The target is a TonB-dependent receptor from Gilvibacter, or possibly one domain of it.

Target sequence: MLSLFANPVFAQARTVSGVVSSTDGPLEGATVILKGSLDYVITDEDGKFEFPRELNKDDVLLITALGLEDAEVVIEADTNFISPILADDPVVIIAALRTEPSKKSQQPEQQ

Starting minibinder: DDDRRRRERRRRLIRFQRMFLNLAKNARSPREILNAFLEILKFIYEEVDDEEFYREMVRFFFRLILRILQ

Computed backbone of the complex, before any changes:
């Protein structure tokens, strides 16, 4: 009986979905890329995606969006859902800081 | 108006990313990935007339390629 081919290899492949966010919430139009093959998916209006193929343990997803720092997510054996949050790009933040700071102060009593 | 500009920039980015990644998936060497990048740069230059947005797009793809090639 050659049942060895029905072993854990098939159990490791998983459909992975998730929600990509920025600091402003769910992020439409972010790209989720499987490193190596470059299979990809783009997040919908709610920041949601379902990756178009099953993923294996140790696969790496690269998550990118305009104006934000990219992120990498390493797929674990039990990964079914991810919620990465992309940080603001430091270059964009530096450019914004050259404008007058509009952030209100922390202490109202000093006014 | 800022929401409209943001949605338009996202749509353009999505379009260029699809073009690039579809070319890069079929690449047989790192050189062909760089050629796909050069193709996308031509389309960005021809379509995008806002210089700041053009620079953001070029910077974005340059970083993307560095991540893909490592």
């Amino acid at each position: 009986m050659l049942s060895l081919f029905a072993n854990p290899v098939f159990a490791q492949a998983r459909t992975v979905s998730g929600v990509v966010s920025s600091t402003d919430g769910p992020l439409e139009g972010a790209t989720v890329i499987l490193k190596g093959s470059l299979d990809y998916v783009i997040t919908d209006e709610d920041g949601k995606f379902e990756f178009p193929r099953e993923l294996n343990k140790d696969d790496v997803l690269l998550i990118t969006a305009l104006g934000l720092e990219d992120a990498e997510v390493v797929i674990e054996a039990d990964t079914n859902f991810i919620s990465p949050i992309l940080a603001d790009d430091p270059v964009v933040i530096i450019a914004a800081l050259r404008t007058e700071p509009s952030k209100k102060s922390q202490q109202p009593e000093q006014q | 108006d800022d929401d409209r500009r943001r949605r338009e920039r996202r749509r353009r980015l999505i379009r260029f990313q699809r073009m690039f990644l579809n070319l890069a998936k079929n690449a047989r060497s790192p050189r062909e990935i760089l050629n796909a990048f050069l193709e996308i740069l031509k389309f960005i230059y021809e379509e995008v007339d806002d210089e700041e947005f053009y620079r953001e797009m070029v910077r974005f793809f340059f970083r993307l390629i560095l991540r893909i090639l490592q």

All structures and binding effects here are computed, not measured.

## Candidate 1

Problem: What does Asn22Asp, in the binder's first helix, do to predicted binding?

Solution: The candidate is expected to bind about as well as the starting design, which remains the baseline. Asp22 keeps the hydrogen bond that Asn22 makes to target Tyr40 and adds some packing against it. Both similarly sized side chains can accept a hydrogen bond, which may explain the tolerance.

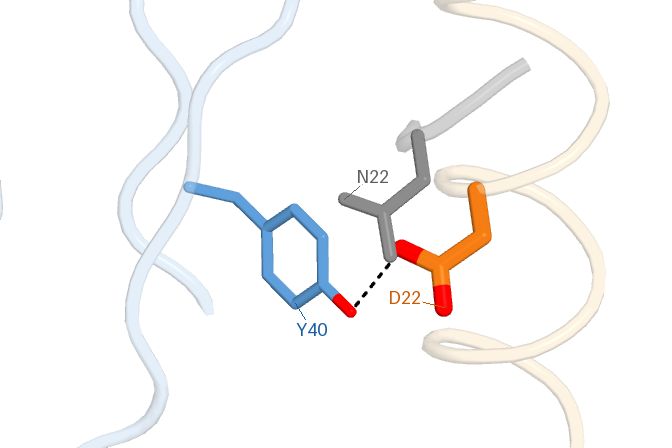
Asn22Asp beside target Tyr40, with the old side chain gray, the new one orange and the target's residues blue. In every panel, a dashed line is a polar contact in that particular model; the description keeps to bonds found in a majority of the models.

## Candidate 2

Problem: How does Glu56Phe, in the third helix, compare with the baseline?

Solution: A weaker binder is expected. Glu56 only grazes target Leu66, whereas Phe56 lies against Val92. Meanwhile binder Arg59 loses its salt bridge to target Asp89 and its packing on Val91, and binder Phe60 leaves target Ala65. The rigid ring may unsettle its neighbours.

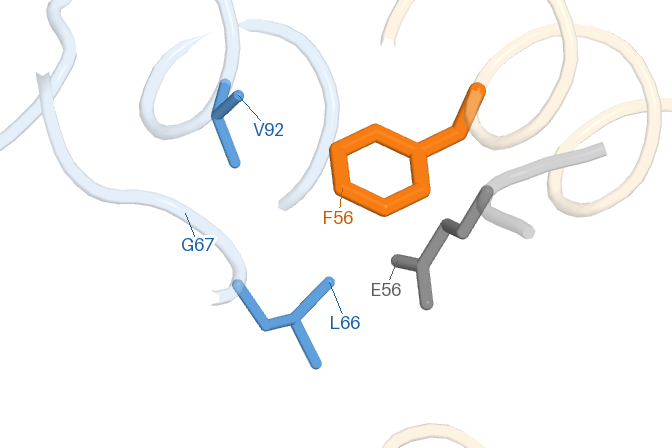
Glu56Phe with target Leu66, Gly67 and Val92.

## Candidate 3

Problem: What happens with Glu56Met at the same position?

Solution: This is expected to be a stronger binder, and it becomes the baseline. Met56 turns the glancing contact with target Leu66 into real packing. A flexible, nonpolar chain probably suits that leucine better than a carboxylate does.

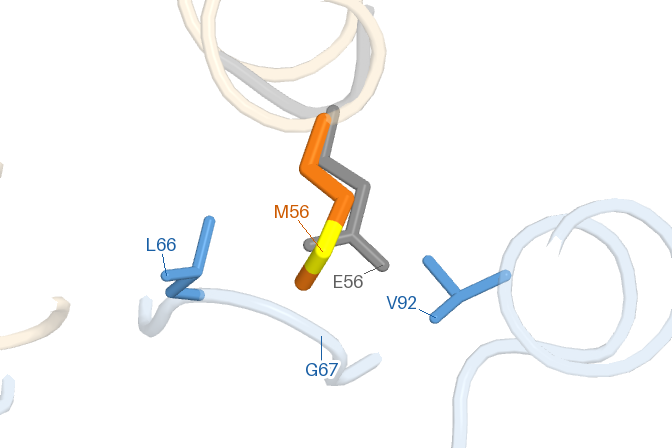
Glu56Met with target Leu66, Gly67 and Val92.

## Candidate 4

Problem: How does the third helix respond to Tyr54Arg+Met56Arg+Leu64Val?

Solution: The result is expected to be a far weaker binder, with no reliable placement on the target. In the baseline, Tyr54 has no lasting target contact, Met56 rests on target Leu66, and Leu64 brushes target Ile33, Leu62 and Thr64. Lost nonpolar packing is a plausible cause, but no single mutation can be blamed.

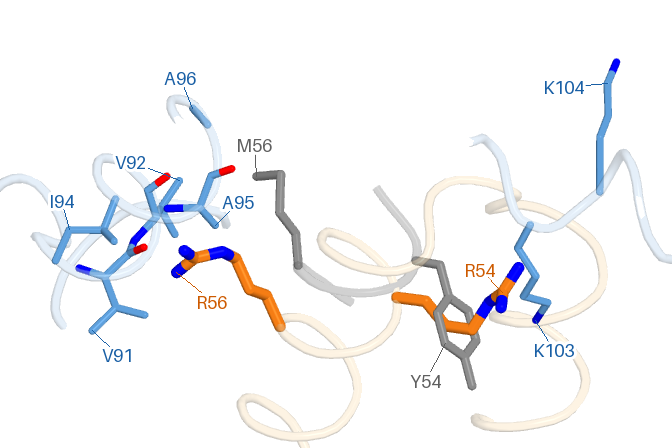
Met56Arg and Tyr54Arg with target residues including Val91, Val92, Ile94 and Lys103.

## Candidate 5

Problem: Does Met57Asn, in the third helix, change the prediction?

Solution: Yes, it is expected to give a weaker binder. Met57 has no persistent target contact, and Asn57 only skims target Leu66. Over in the first helix, Gln17 loses its packing on target Thr31 and its hydrogen bond to Thr64. Met57 may therefore support the interface from within the binder.

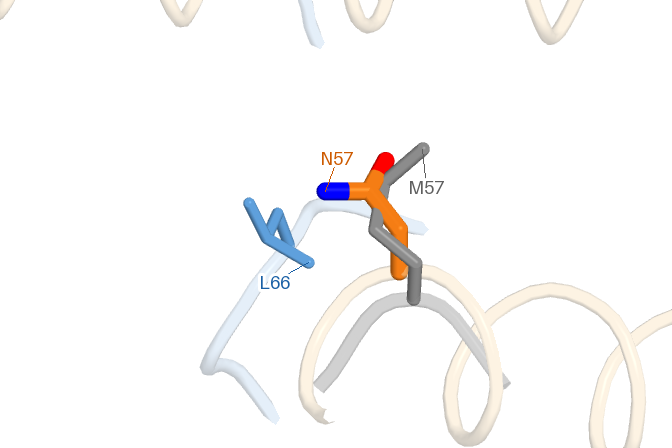
Met57Asn near target Leu66.

## Candidate 6

Problem: What follows from Leu64Lys in the third helix?

Solution: Expect a much weaker binder, for which no dependable complex is predicted. Leu64 touches target Ile33, Leu62 and Thr64 only lightly, but these form a largely nonpolar patch. Burying a charge there is probably costly, as is losing the leucine's shape.

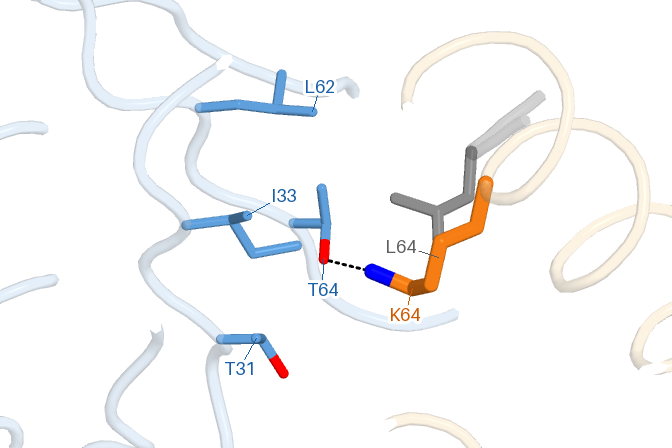
Leu64Lys with target Thr31, Ile33, Leu62 and Thr64.

## Candidate 7

Problem: How does Met56Ile compare with the methionine baseline?

Solution: The isoleucine version is expected to be the weaker binder. Both residues pack against target Leu66, so the contacts do not explain the difference. Isoleucine branches near the backbone and is less adaptable; together with the phenylalanine result, this suggests that shape matters here as well as hydrophobicity.

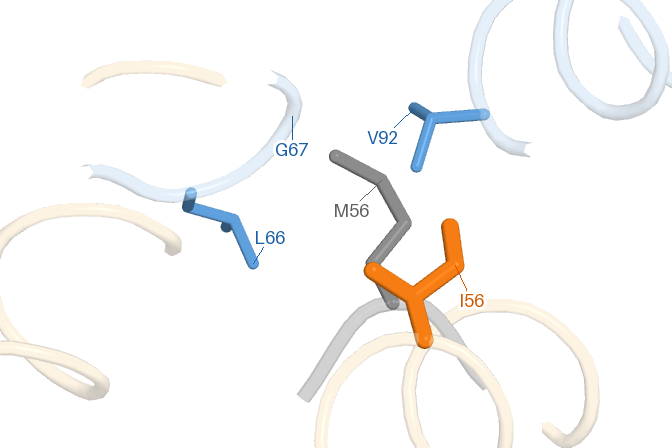
Met56Ile with target Leu66, Gly67 and Val92.

## Candidate 8

Problem: What is the effect of Arg67Asn, near the end of the third helix?

Solution: The candidate is expected to be a far weaker binder, and its position on the target becomes uncertain. Arg67 lies against target Leu62 and forms salt bridges with Asp70 and Glu72. Short, neutral asparagine probably lacks the reach and charge to replace these interactions.

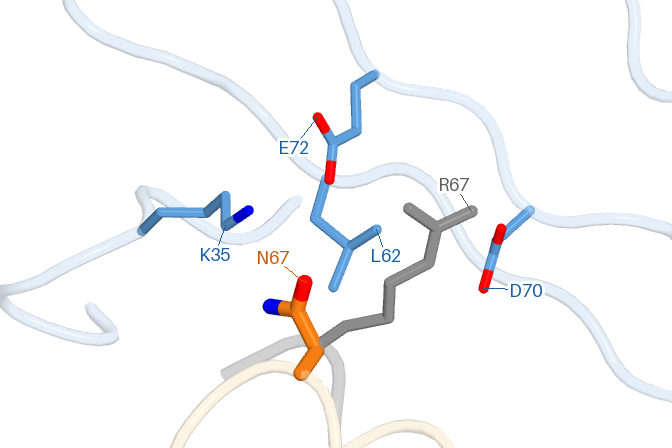
Arg67Asn with target Lys35, Leu62, Asp70 and Glu72.

## Candidate 9

Problem: How does Arg9Ile, in the first helix, fare?

Solution: It is expected to make a weaker binder. Arg9 has no regular target partner, and Ile9 just reaches target Leu66. Binder Asn22 gains packing on target Tyr40, but binder Arg10 loses its salt bridge to Glu28 and binder Arg59 comes away from Val91. These indirect losses seem to outweigh the gains.

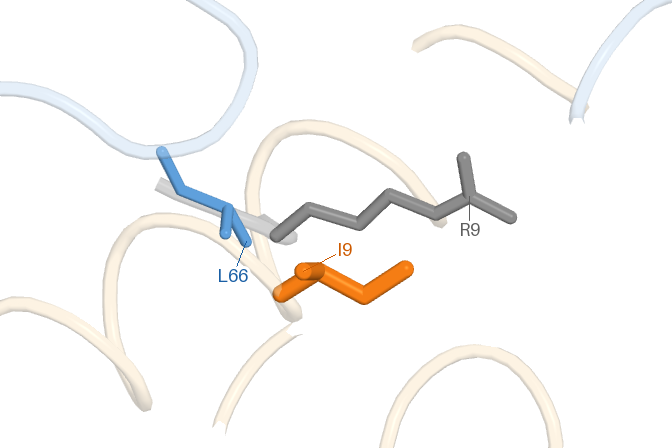
Arg9Ile near target Leu66.

## Candidate 10

Problem: What does Glu51Asp do in the third helix?

Solution: A weaker binder is the expected result. Neither residue holds a contact with the target, so the interface offers no explanation. Aspartate's lower preference for helices is one possibility.

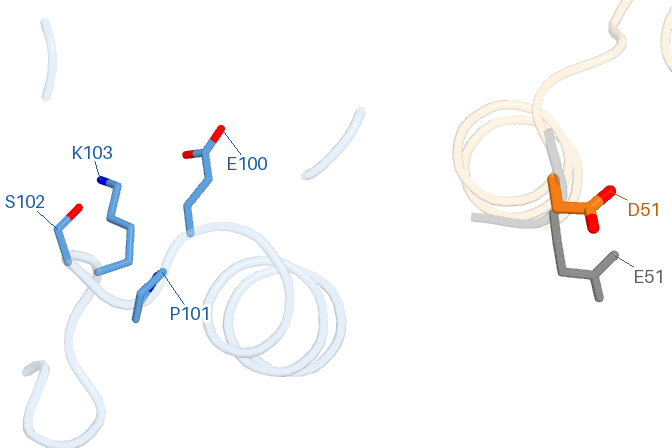
Glu51Asp with target Glu100, Pro101, Ser102 and Lys103.

## Candidate 11

Problem: What happens when the third helix carries Leu64Ala?

Solution: This is expected to be a much weaker binder, with no trustworthy binding arrangement. Alanine adds no charge, so charge alone cannot account for the sensitivity seen with lysine. Despite its light contacts with target Ile33, Leu62 and Thr64, Leu64 probably fills space important to the interface or the binder's own core.

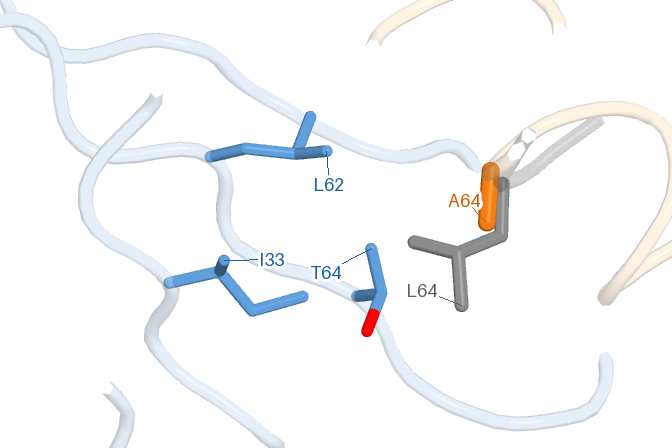
Leu64Ala with target Ile33, Leu62 and Thr64.

## Candidate 12

Problem: How does Arg10Met+Arg55Glu+Phe60Leu, spanning the first and third helices, compare with the baseline?

Solution: Together these are expected to give a far weaker binder. Met10 still touches target Glu28 but lacks arginine's salt bridge and its contact with Gly29. Leu60 keeps target Leu66 while giving up Thr64 and Ala65. Position 55 stays clear of the target.

Elsewhere, binder Gln17 loses its Thr31 packing and Thr64 hydrogen bond, and binder Arg18 leaves Tyr40. Binder Asn22 gains packing on Tyr40, and binder Arg63 a hydrogen bond to the target's Leu68 backbone, apparently without compensating. Each mutation's share is unknown.

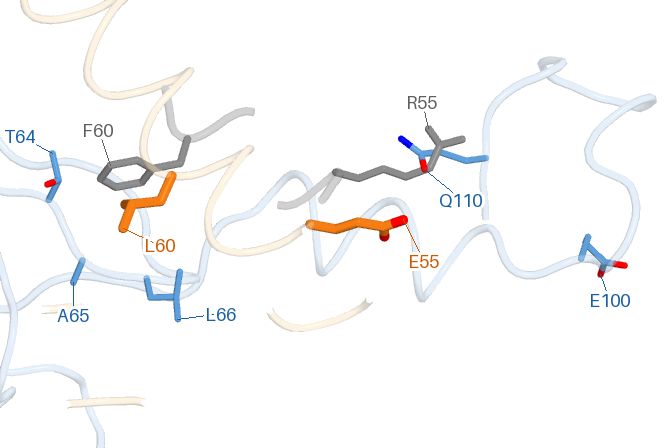
Phe60Leu and Arg55Glu with target Thr64, Ala65, Leu66, Glu100 and Gln110.

## Candidate 13

Problem: What comes of Leu21Phe in the first helix?

Solution: A much weaker binder is expected. Leu21 sits against target Ile33 and Tyr40; Phe21 trades Ile33 for Leu38, and the binder shifts. Binder Gln17 and Leu64 gain packing on target Ile42 and Ile33, respectively. However, the hydrogen bonds from binder Gln17 to Thr64 and binder Asn22 to Tyr40 disappear, as does Arg18's packing on Tyr40. The ring seems too bulky for the original fit.

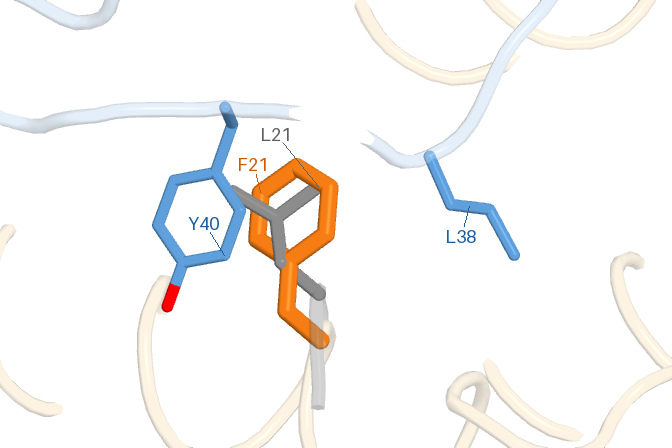
Leu21Phe with target Leu38 and Tyr40.

## Candidate 14

Problem: What is predicted for Gln17Asn+Leu21Glu+Arg59Asn, in the first and third helices?

Solution: The combination is expected to be a far weaker binder and cannot be placed on the target with confidence. It shortens Gln17, which hydrogen-bonds to target Thr31 and Thr64, puts a charge where Leu21 meets target Ile33 and Tyr40, and removes the Arg59 that pairs with target Asp89. Any of these could contribute.

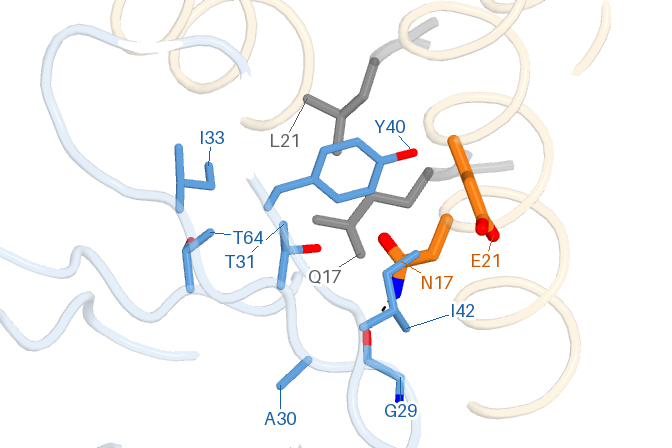
Gln17Asn and Leu21Glu with target residues including Thr31, Ile33, Tyr40 and Thr64.

## Candidate 15

Problem: How does Leu23Gly+Val58Ile+Phe60Tyr, also in the first and third helices, fare?

Solution: It is expected to be a stronger binder, and all three mutations join the baseline. Tyr60 preserves phenylalanine's packing on target Thr64, Ala65 and Leu66 and adds a hydrogen bond to Thr64. Binder Gln17 gives up its own bond to Thr64 and its packing on Thr31. Binder Arg10 leaves Gly29, while Asn22 gains packing on Tyr40.

Positions 23 and 58 make no sustained target contact before or after. The tyrosine hydroxyl is thus a plausible source of the gain, but it is not tested alone.

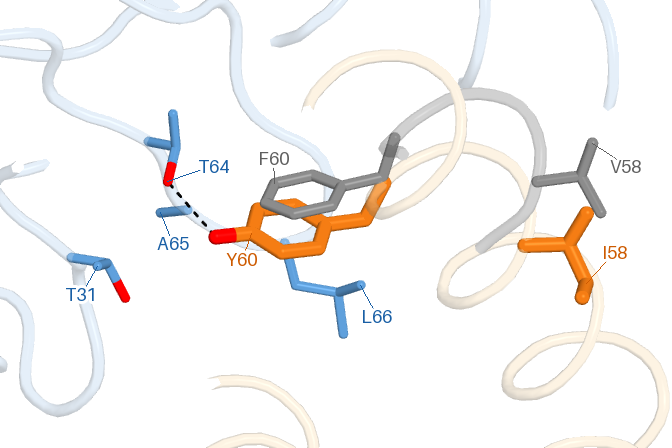
Phe60Tyr and Val58Ile with target Thr31, Thr64, Ala65 and Leu66.

## Candidate 16

Problem: What does Leu21Met do in this baseline?

Solution: A stronger binder is expected, so Met21 is carried forward. Like leucine, it packs against target Ile33 and Tyr40. Binder Gln17 gains a hydrogen bond to the backbone of target Gly29, while binder Arg18 loses its packing on Tyr40. Methionine's unbranched chain may adapt to a space that accommodates phenylalanine poorly.

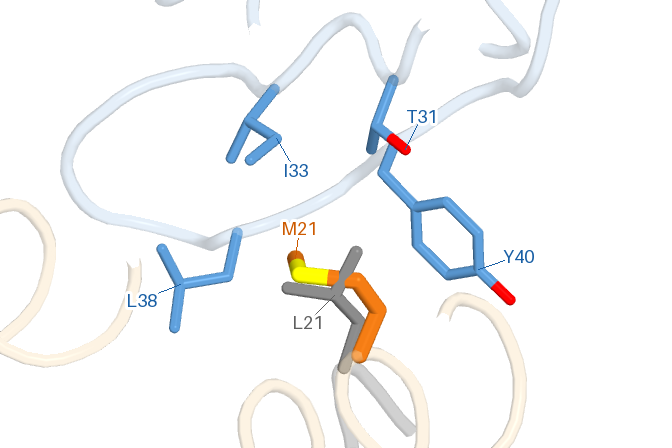
Leu21Met with target Thr31, Ile33, Leu38 and Tyr40.

## Candidate 17

Problem: What is the effect of reversing a charge with Arg67Glu?

Solution: The candidate is expected to be a weaker binder, and the baseline stands. Arg67 pairs with target Asp70 and Glu72 but lies near the positive Lys35. Glu67 forms a salt bridge with Lys35 and keeps the Leu62 packing, yet now faces those acids with a like charge. The acids appear to matter more, though the retained packing and new pairing may explain why the predicted loss is milder than with asparagine.

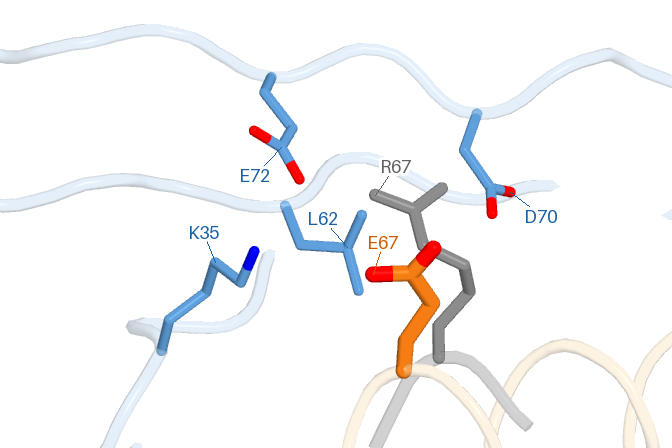
Arg67Glu with target Lys35, Leu62, Asp70 and Glu72.

## What the target wants

The best design overall is candidate 16, carrying Leu21Met+Leu23Gly+Glu56Met+Val58Ile+Phe60Tyr. It is expected to be a far stronger binder than the start, and its interface is confidently predicted.

Final sequence: DDDRRRRERRRRLIRFQRMFMNGAKNARSPREILNAFLEILKFIYEEVDDEEFYRMMIRYFFRLILRILQ

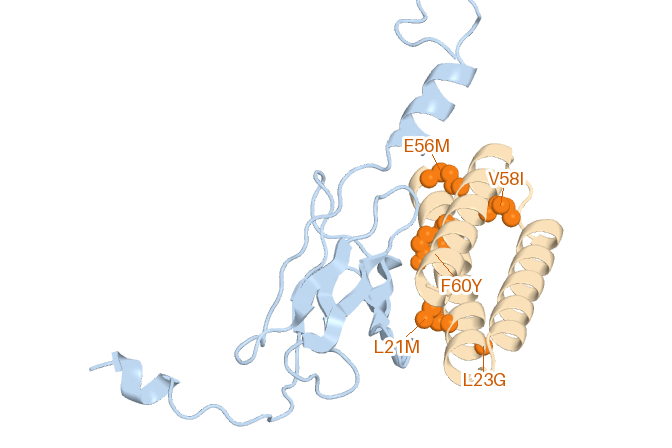
The final complex, with the target pale blue, the binder pale orange and side chains that differ from the start as orange spheres.

The predictions favor flexible nonpolar side chains at two binder positions: Met21 against target Ile33 and Tyr40, and Met56 against target Leu66, which binder Leu13 and Phe53 also cover. They favor keeping Leu64 and an aromatic ring at 60 over target Thr64, Ala65 and Leu66, with tyrosine supported only as part of a combination.

Polar and charged groups complete the modelled interface. Binder Gln17 hydrogen-bonds to target Gly29 and Thr31, and position 22 to Tyr40, where asparagine or aspartate serves. Positive binder residues meet the target's acids: Arg10 with Glu28, Lys25 with Asp39, Arg59 and Arg63 with Asp89, and Arg67 with Asp70 and Glu72. Of these, only Arg67 is tested alone.

The predictions disfavor phenylalanine at 21 or 56, isoleucine at 56, alanine or lysine at 64, and asparagine or glutamate at 67. They also advise care at positions without steady target contact, since mutations at 9, 51 and 57 each lower predicted binding.